Engineer: How does a helical minibinder grip a surface made largely of loops, where proline and aromatic rings lie among charged side chains? The target is a bacterial EVE domain protein.

Target sequence: MDRDDRGSSAMAYWLFKSEPDCFSFDDLMASPERSTGWDGIRNYQARNFLRDQVRRGDLVLYYHSNAKPPGIAGIAEVVREAHPDPTAFDPEADHYDPKSDPDDPTWFQVTIRAVRPIDPPLDLPRLRAEPRLDGLELLRKGSRLSIQPVGPEHWSVIEGLIADAAPGPKSKARTKLRPA

Starting binder sequence: MSEEEIELLEEVYKAVKYSRKAVKEVLKRAPGIDPIARKDLDRIYRLLGVAKLTLKYILKDARREQ

Structure prediction before any mutation:
């Protein structure tokens, strides 16, 4: 039996995909409390991550899918753990599921809050060029998973790439380049 | 939330739970209800279920903050 209980002592890292035409990181930052319910998730594996593993305090790479280019546009944090997704019960919502049962809810959301933007975004070509990100789900051919775990070592690599891409006084950061 | 506010929400939760149960009993015990009215009662039963579920999670979050 697989135990899904994560102790509250360990922070985890995630990547959430959003289409910026639908809900961008700028839209998140403009929202009340810089927060939104991450609703509308209808993939069972993604739902299982939200329901069983995402915890308050976890950090989220906010990924703009279908942007030109696609990329990580910001960092968010989880501020409310899994709770039922109300759009599953609303016949007027885009993600309505008429089979939803309030006695056994299928679909869940979390609430995230913007921490900081990444400008310019860390784009997908840059991520693909980094061999230390081998095995990252985002980079898997054919992956469509919109909620993905990011391991601590991958998170550390991505943080470094964000810092290297930042404009301005960071130009001296290239003197710290180390051969892989 | 204060403890008093949590207690008020608990009373709302109980009222919704009871009302939903009563609607279920009507649906079970009144097979002669007009088909349109039965359809509306089925919808009311579902809506009360969603309200009950929503209140359950509001209370879960509020108790966690204590």
């Amino acid at each position: 039996m697989d135990r899904d209980d994560r102790g509250s002592s360990a922070m985890a890292y995630w990547l959430f995909k959003s289409e910026p035409d639908c809900f961008s990181f700028d839209d998140l930052m403009a929202s009340p409390e810089r927060s939104t319910g991450w609703d509308g998730i209808r993939n069972y594996q993604a739902r299982n991550f939200l329901r069983d593993q995402v915890r308050r305090g976890d950090l989220v790479l906010y990924y703009h899918s279908n942007a030109k280019p696609p990329g990580i546009a910001g960092i968010a944090e989880v501020v409310r753990e899994a709770h039922p997704d109300p759009t599953a019960f609303d016949p007027e919502a885009d993600h309505y599921d008429p089979k939803s049962d309030p006695d056994d809810p299928t679909w869940f959301q979390v609430t995230i809050r913007a921490v900081r933007p990444i400008d310019p975004p860390l784009d997908l070509p840059r991520l693909r060029a980094e061999p230390r990100l081998d095995g990252l789900e985002l980079l898997r051919k054919g992956s469509r998973l919109s909620i993905q775990p990011v391991g601590p070592e991958h998170w550390s690599v991505i943080e470094g790439l964000i810092a290297d891409a930042a404009p301005g006084p960071k130009s001296k950061a290239r003197t710290k380049l180390r051969p892989a | 939330m204060s403890e008093e506010e949590i207690e008020l929400l608990e009373e709302v939760y109980k009222a919704v739970k009871y009302s939903r149960k009563a609607v279920k009993e009507v649906l079970k015990r009144a097979p002669g209800i007009d088909p349109i009215a039965r359809k509306d009662l089925d919808r009311i039963y579902r809506l009360l279920g969603v309200a009950k579920l929503t209140l359950k999670y509001i209370l879960k979050d509020a108790r966690r903050e204590q």

Analyst: Every structure and binding effect here is a computed judgment of a predicted interface, not a measurement. The binder's second helix lays Val50, Leu53 and Tyr57 across the target's His83, Pro84, Phe89, Pro102 and Pro105. On that helix, Arg46 hydrogen-bonds to the backbone of target Ser100, while Asp61 and Arg64 form salt bridges with target Arg80 and Glu81. From the first helix, Arg20 pairs with target Asp103.

Engineer: What do the binder swaps Arg20Asn and Arg64Lys do?

Analyst: The variant ranks far worse than the start, with no reliable placement on the target. Neutral asparagine cannot keep the salt bridge to target Asp103, and lysine may pair differently with target Glu81, but the two effects cannot be separated.

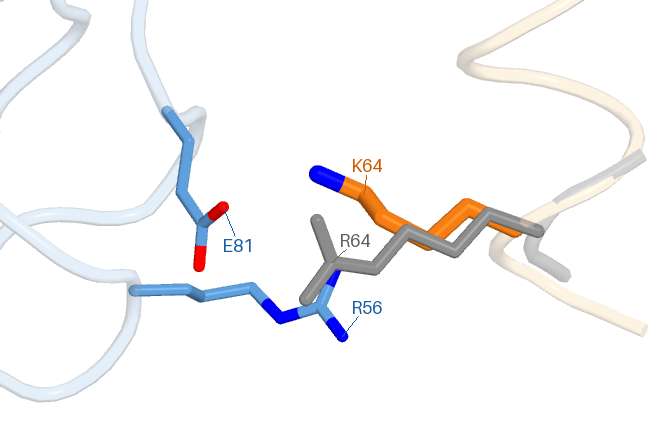
Arg64Lys is overlaid on the earlier pose near target Arg56 and Glu81, with the old side chain gray, the new one orange and target residues blue. Here and below, any dashes link polar atoms that lie close in one sampled model; the text follows the consensus of the predictions, so the two can differ.

Engineer: And Tyr57Gln with Arg64Glu?

Analyst: They are predicted to weaken binding greatly, leaving the docking uncertain. Glutamine lacks the ring that rests on target His83 and Pro84, and glutamate would face target Glu81 with a like charge. Either could be responsible.

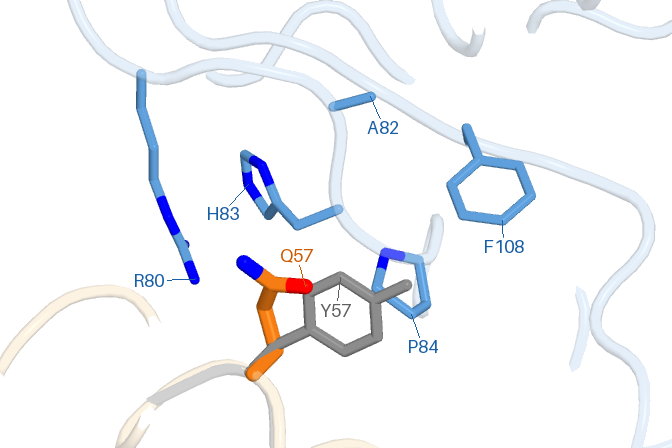
Tyr57Gln is overlaid on the earlier pose beside target His83, Pro84 and Phe108.

Engineer: What about Val50Ala with Tyr57Glu?

Analyst: This is a much poorer predicted binder, with no dependable pose. Alanine offers target Phe89 and Pro102 less surface than valine, and glutamate puts a charge where a ring packs, so lost nonpolar contact is a plausible cause.

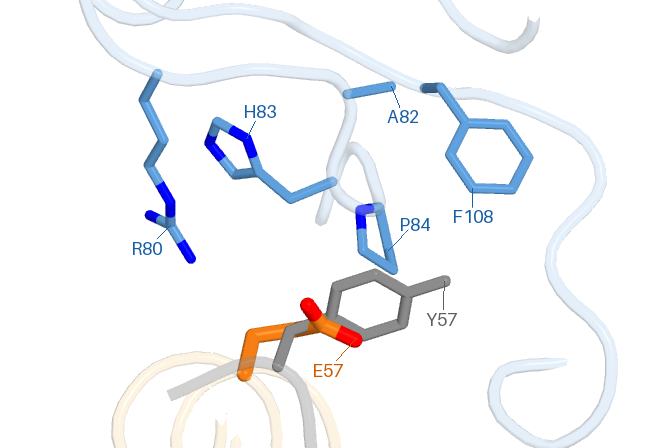
Tyr57Glu appears with target His83, Pro84 and Phe108.

Engineer: How do Leu53Asn and Asp61Arg fare?

Analyst: The calculation strongly disfavors them and cannot place the binder with confidence. Leu53 nestles among target Pro84, Phe89, Pro102 and Pro105, rings that offer a polar amide little. Arginine at 61 would also turn attraction to target Arg80 into repulsion.

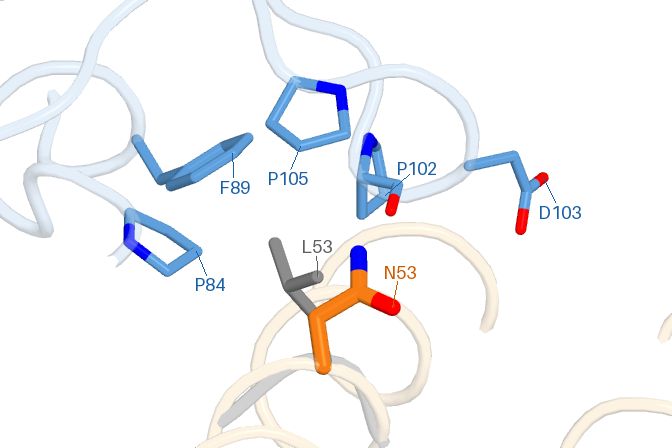
Leu53Asn is overlaid on the earlier pose among target Pro84, Phe89, Pro102 and Pro105.

Engineer: Suppose those positions take Leu53Trp and Asp61Tyr.

Analyst: That ranks far below the start, and its pose is unresolved. Tryptophan is hydrophobic but may be too bulky for leucine's place, while tyrosine gives up the charge that pairs with target Arg80.

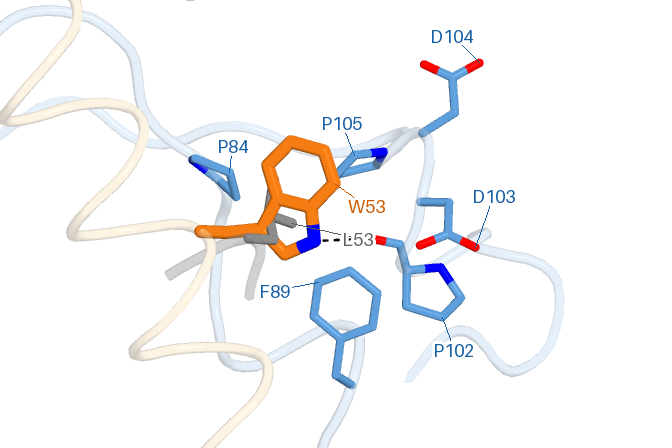
Leu53Trp is shown with target Pro84, Phe89, Pro102 and Pro105.

Engineer: What happens with Ile58Asp in the second helix and Glu65Asp in the loop after it?

Analyst: They are predicted to strengthen binding, and this variant becomes the current lead. Ile58 only grazes target Arg80, whereas Asp58 forms a salt bridge with it. Glu65 has no lasting partner, but the shorter Asp65 pairs with target Arg56. Matching these arginines probably helps, though neither swap can take sole credit.

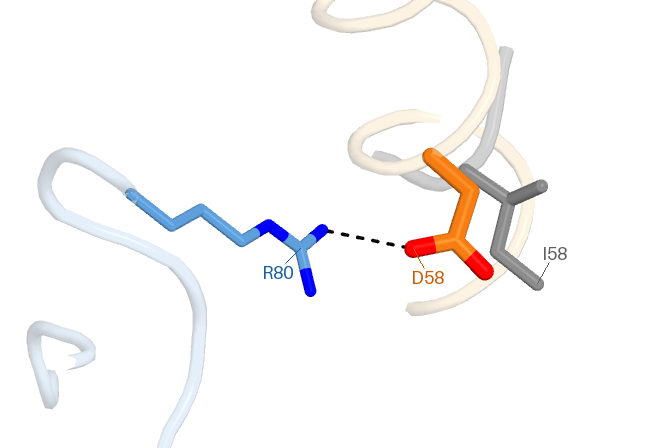
Ile58Asp is drawn beside target Arg80.

Engineer: On that lead, what of Leu53Tyr, Tyr57Leu and Arg64Phe?

Analyst: Predicted binding diminishes sharply, and no trustworthy complex emerges. Tyrosine may crowd Leu53's nonpolar site, leucine may cover target His83, Pro84 and Phe108 less well than Tyr57, and phenylalanine cannot form a salt bridge with target Glu81.

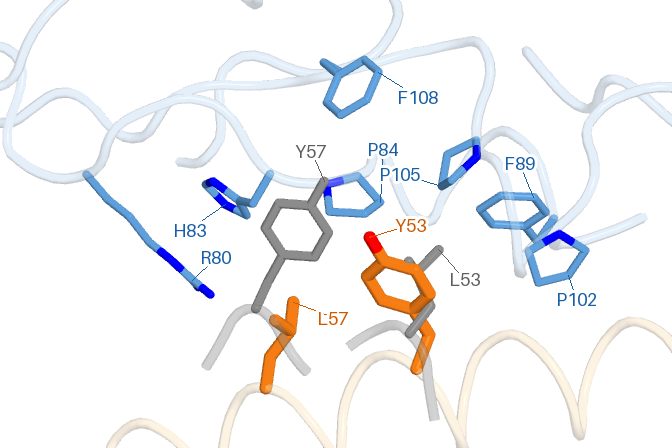
Leu53Tyr and Tyr57Leu appear with target His83, Pro84, Phe89 and Phe108.

Engineer: And Asp61Arg with Arg64Lys?

Analyst: The pair ranks far worse than the current lead, without a reliable pose. Lysine keeps the positive charge near target Glu81, Arg3 and Arg56, while Arg61 adds another beside target Arg80. Repulsion is a reasonable guess.

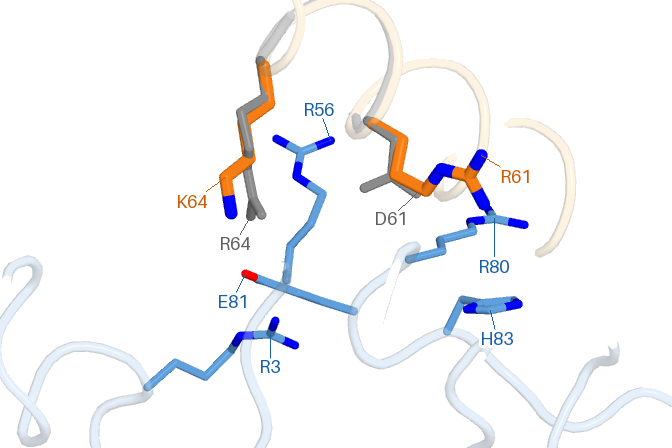
Asp61Arg and Arg64Lys are overlaid on the earlier pose near target Arg56, Arg80 and Glu81.

Engineer: How about Asp61Gln with Asp65Tyr?

Analyst: The calculation heavily disfavors this variant and leaves its docking in doubt. The acids that pair with target Arg80 and Arg56 both become neutral, which probably loosens this end of the binder.

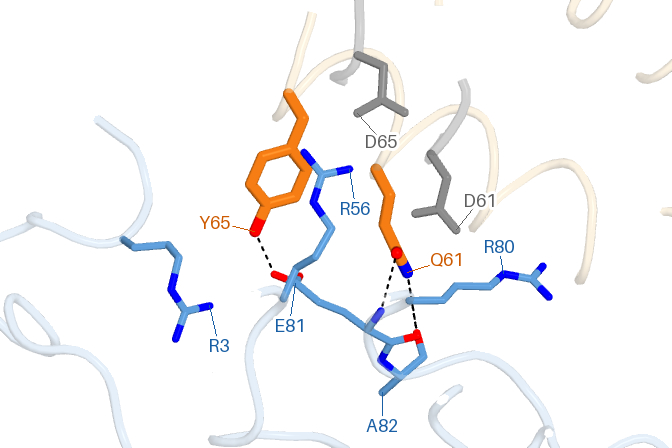
Asp61Gln and Asp65Tyr are shown near target Arg56 and Arg80.

Engineer: What comes of Asp61Ala with Arg64Phe?

Analyst: It ranks worse than the current lead. Salt bridges to target Arg80 and Glu81 give way to packing, Ala61 against target Arg80 and Phe64 against target Arg56, and Tyr57 gains a backbone hydrogen bond to target Arg80. The model can evidently dock without those two bridges, but the new contacts seem not to repay them.

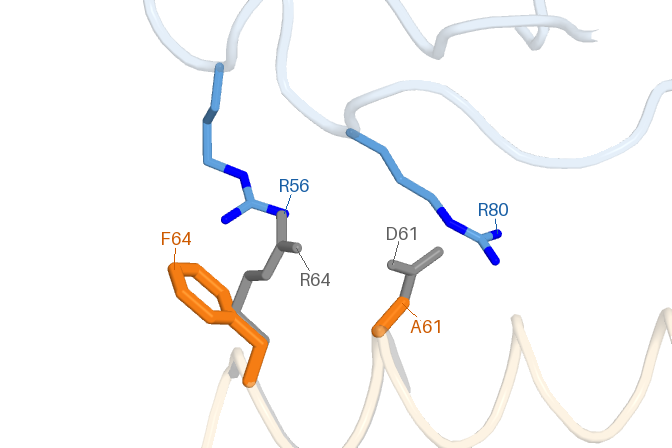
Asp61Ala and Arg64Phe appear with target Arg56 and Arg80, with the old binder overlaid on the new pose.

Engineer: What about Lys28Glu in the first helix, Ile33Met in the connecting loop and Thr54Phe in the second helix?

Analyst: Together they are predicted to boost binding, and all three enter the current lead. Thr54 has no steady contact, but Phe54 lies against target Pro84, Pro86 and Phe89, and aromatic faces generally pack well on proline rings. Tyr57 also gains a backbone hydrogen bond to target Arg80. Positions 28 and 33 stay out of the interface, so Phe54 is the likeliest contributor, although it is not isolated.

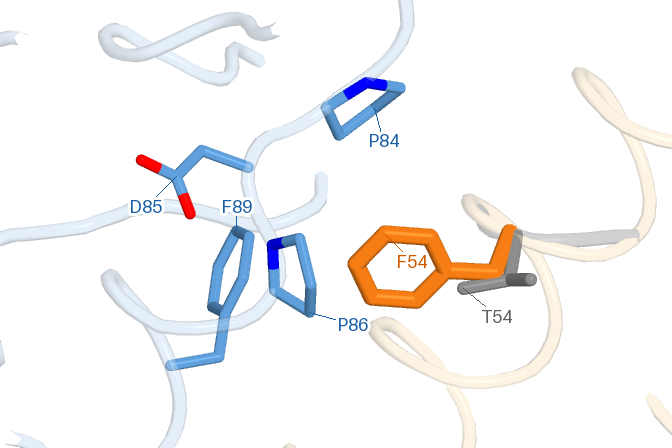
Thr54Phe is drawn with target Pro84, Asp85, Pro86 and Phe89.

Engineer: From there, what do Arg20Glu, Leu53Phe and Asp65Ser give?

Analyst: They give a far poorer predicted binder, docked differently. Glu20 hydrogen-bonds to target Gln53, Phe53 meets target Gln45, Phe49, Glu137, Leu145 and Pro149, and Ser65 has no stable partner. Losing the bridges to target Asp103 and Arg56 while enlarging the central leucine may spoil the original fit.

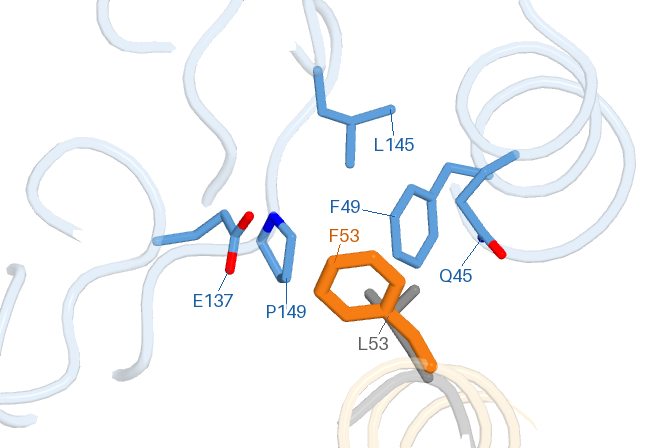
Leu53Phe appears with target Gln45, Phe49 and Leu145, with the old binder overlaid on the new pose.

Engineer: And Leu53Tyr with Asp61Glu?

Analyst: Binding is predicted to weaken greatly, with no convincing placement. Glutamate keeps the charge of Asp61, which now rests against target Arg80, so suspicion falls on tyrosine's bulk and hydroxyl among the target's rings. The longer acid could also matter.

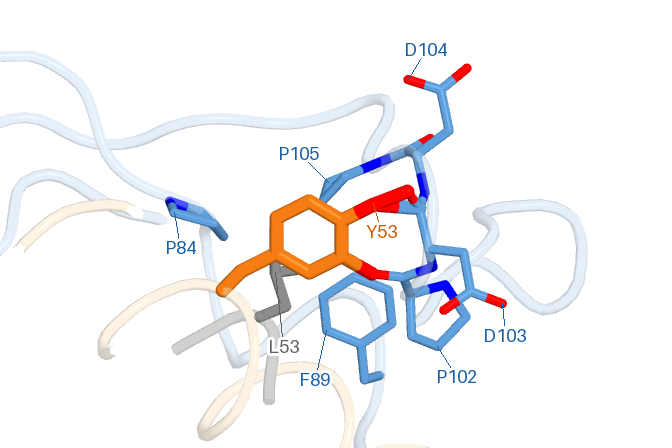
Leu53Tyr is shown among target Pro84, Phe89, Pro102 and Pro105.

Engineer: How does Val50Ala with Phe54Ile compare?

Analyst: It ranks far worse. Ala50 keeps target Phe89 but loses target Pro102, and Ile54 reaches only target Pro86. Tyr57 loses its backbone hydrogen bond too. Arg46 picks up contacts with target Tyr96, Asp97 and Pro98, apparently too little to offset the thinner packing.

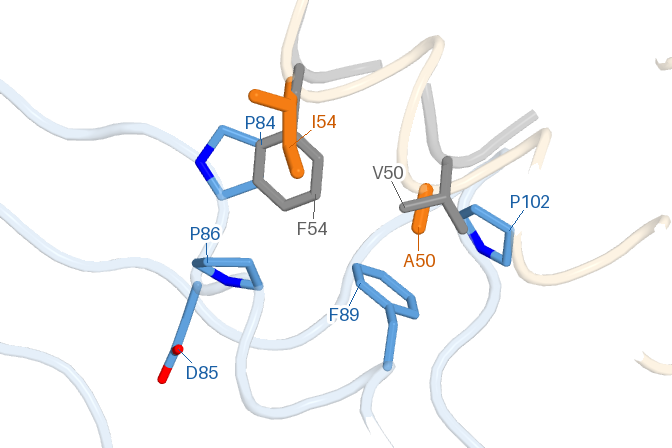
Val50Ala and Phe54Ile appear with target Pro84, Pro86, Phe89 and Pro102.

Engineer: What about Val50Thr, Phe54Trp and Arg64His?

Analyst: These are strongly disfavored by the calculation. Trp54 keeps phenylalanine's partners, but the more polar Thr50 loses target Pro102. His64 hydrogen-bonds to target Arg56 and gives up the bridge to target Glu81. Elsewhere, binder Lys52 pairs with target Asp103, and Arg46 releases target Ser100. The contacts do not single out a cause.

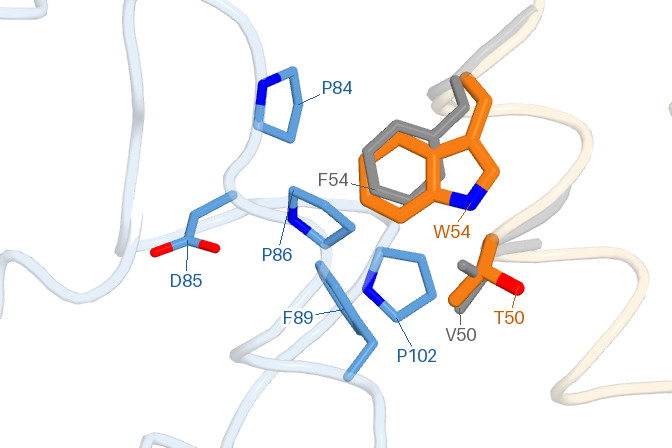
Val50Thr and Phe54Trp are drawn with target Pro84, Pro86, Phe89 and Pro102.

Engineer: And Leu9Thr in the first helix with Arg46Phe in the second?

Analyst: This is a better predicted binder, so both swaps join the current lead. Position 46 trades its hydrogen bond to the backbone of target Ser100 for packing against target Pro102, plausibly extending the nonpolar face. Position 9 makes no steady target contact either way, though an indirect effect remains possible.

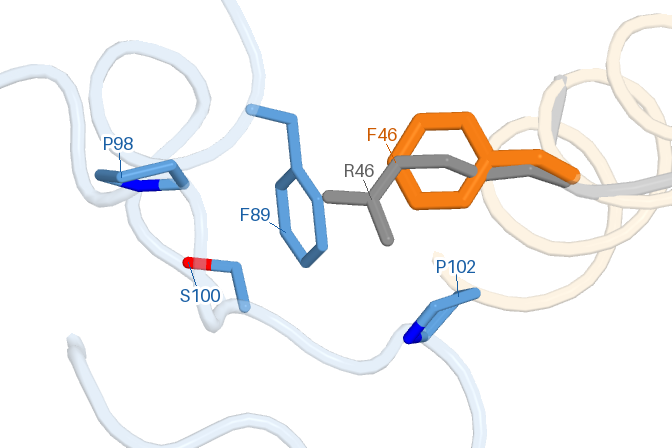
Arg46Phe is shown with target Phe89, Pro98, Ser100 and Pro102.

Engineer: What follows from Phe46Met, Asp58Leu and Arg63Lys?

Analyst: They are predicted to diminish binding. Met46 touches target Phe89 as well as Pro102, and position 63 stays unengaged, but Leu58 merely brushes target Arg80. The lost salt bridge is the clearest suspect, though losing the ring at 46 may count too.

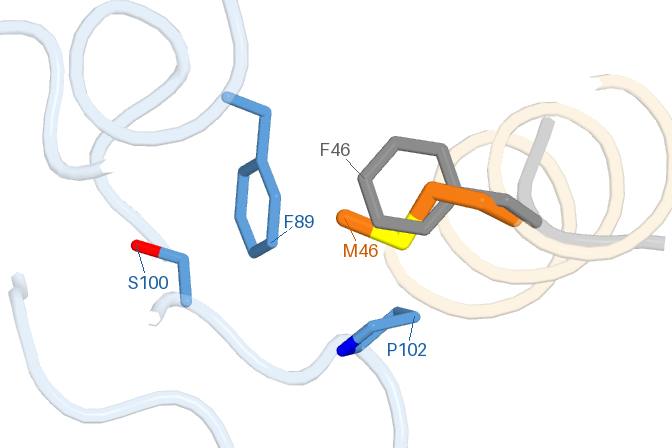
Phe46Met appears beside target Phe89, Ser100 and Pro102.

Engineer: How do Arg20Tyr and Leu53Val fare?

Analyst: The variant ranks far below the current lead, with no dependable pose. Tyrosine cannot keep the salt bridge to target Asp103, and valine, shorter and less suited to a helix, may not reach all the rings that leucine touches.

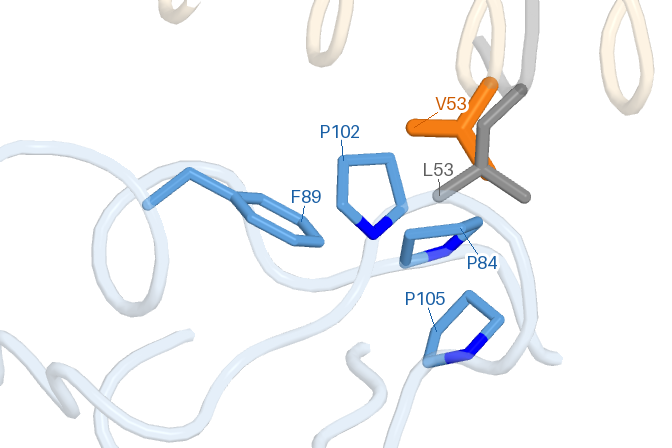
Leu53Val is drawn among target Pro84, Phe89, Pro102 and Pro105.

Engineer: Which design is best overall?

Analyst: The current lead, which ranks far better than the start and has a confidently predicted interface. It carries Leu9Thr, Lys28Glu, Ile33Met, Arg46Phe, Thr54Phe, Ile58Asp and Glu65Asp.

Final binder sequence: MSEEEIELTEEVYKAVKYSRKAVKEVLERAPGMDPIARKDLDRIYFLLGVAKLFLKYDLKDARRDQ

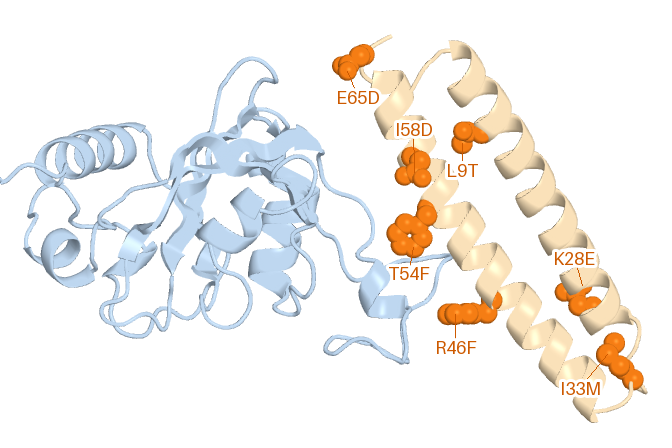
The whole final complex shows the target in pale blue and the binder in pale orange, with side chains that differ from the start as orange spheres.

Engineer: So what does this target want from a binder?

Analyst: The predictions favor a continuous nonpolar helix face over the target's prolines and Phe89: phenylalanine at binder positions 46 and 54, valine at 50, leucine at 53 and tyrosine at 57. Around it they favor complementary charges, with Arg20 facing target Asp103, Asp58 and Asp61 facing target Arg80, and Asp65 facing target Arg56. Every variant replacing Arg64 ranks lower, though its final contact, against the like-charged target Arg56, does not explain why.

The calculation disfavors variants that make position 53 smaller, polar or aromatic, shrink position 50 or make it polar, remove the ring at 54 or 57, or neutralize or reverse the paired charges. Because the swaps all come in groups, each preference at a single position remains an inference.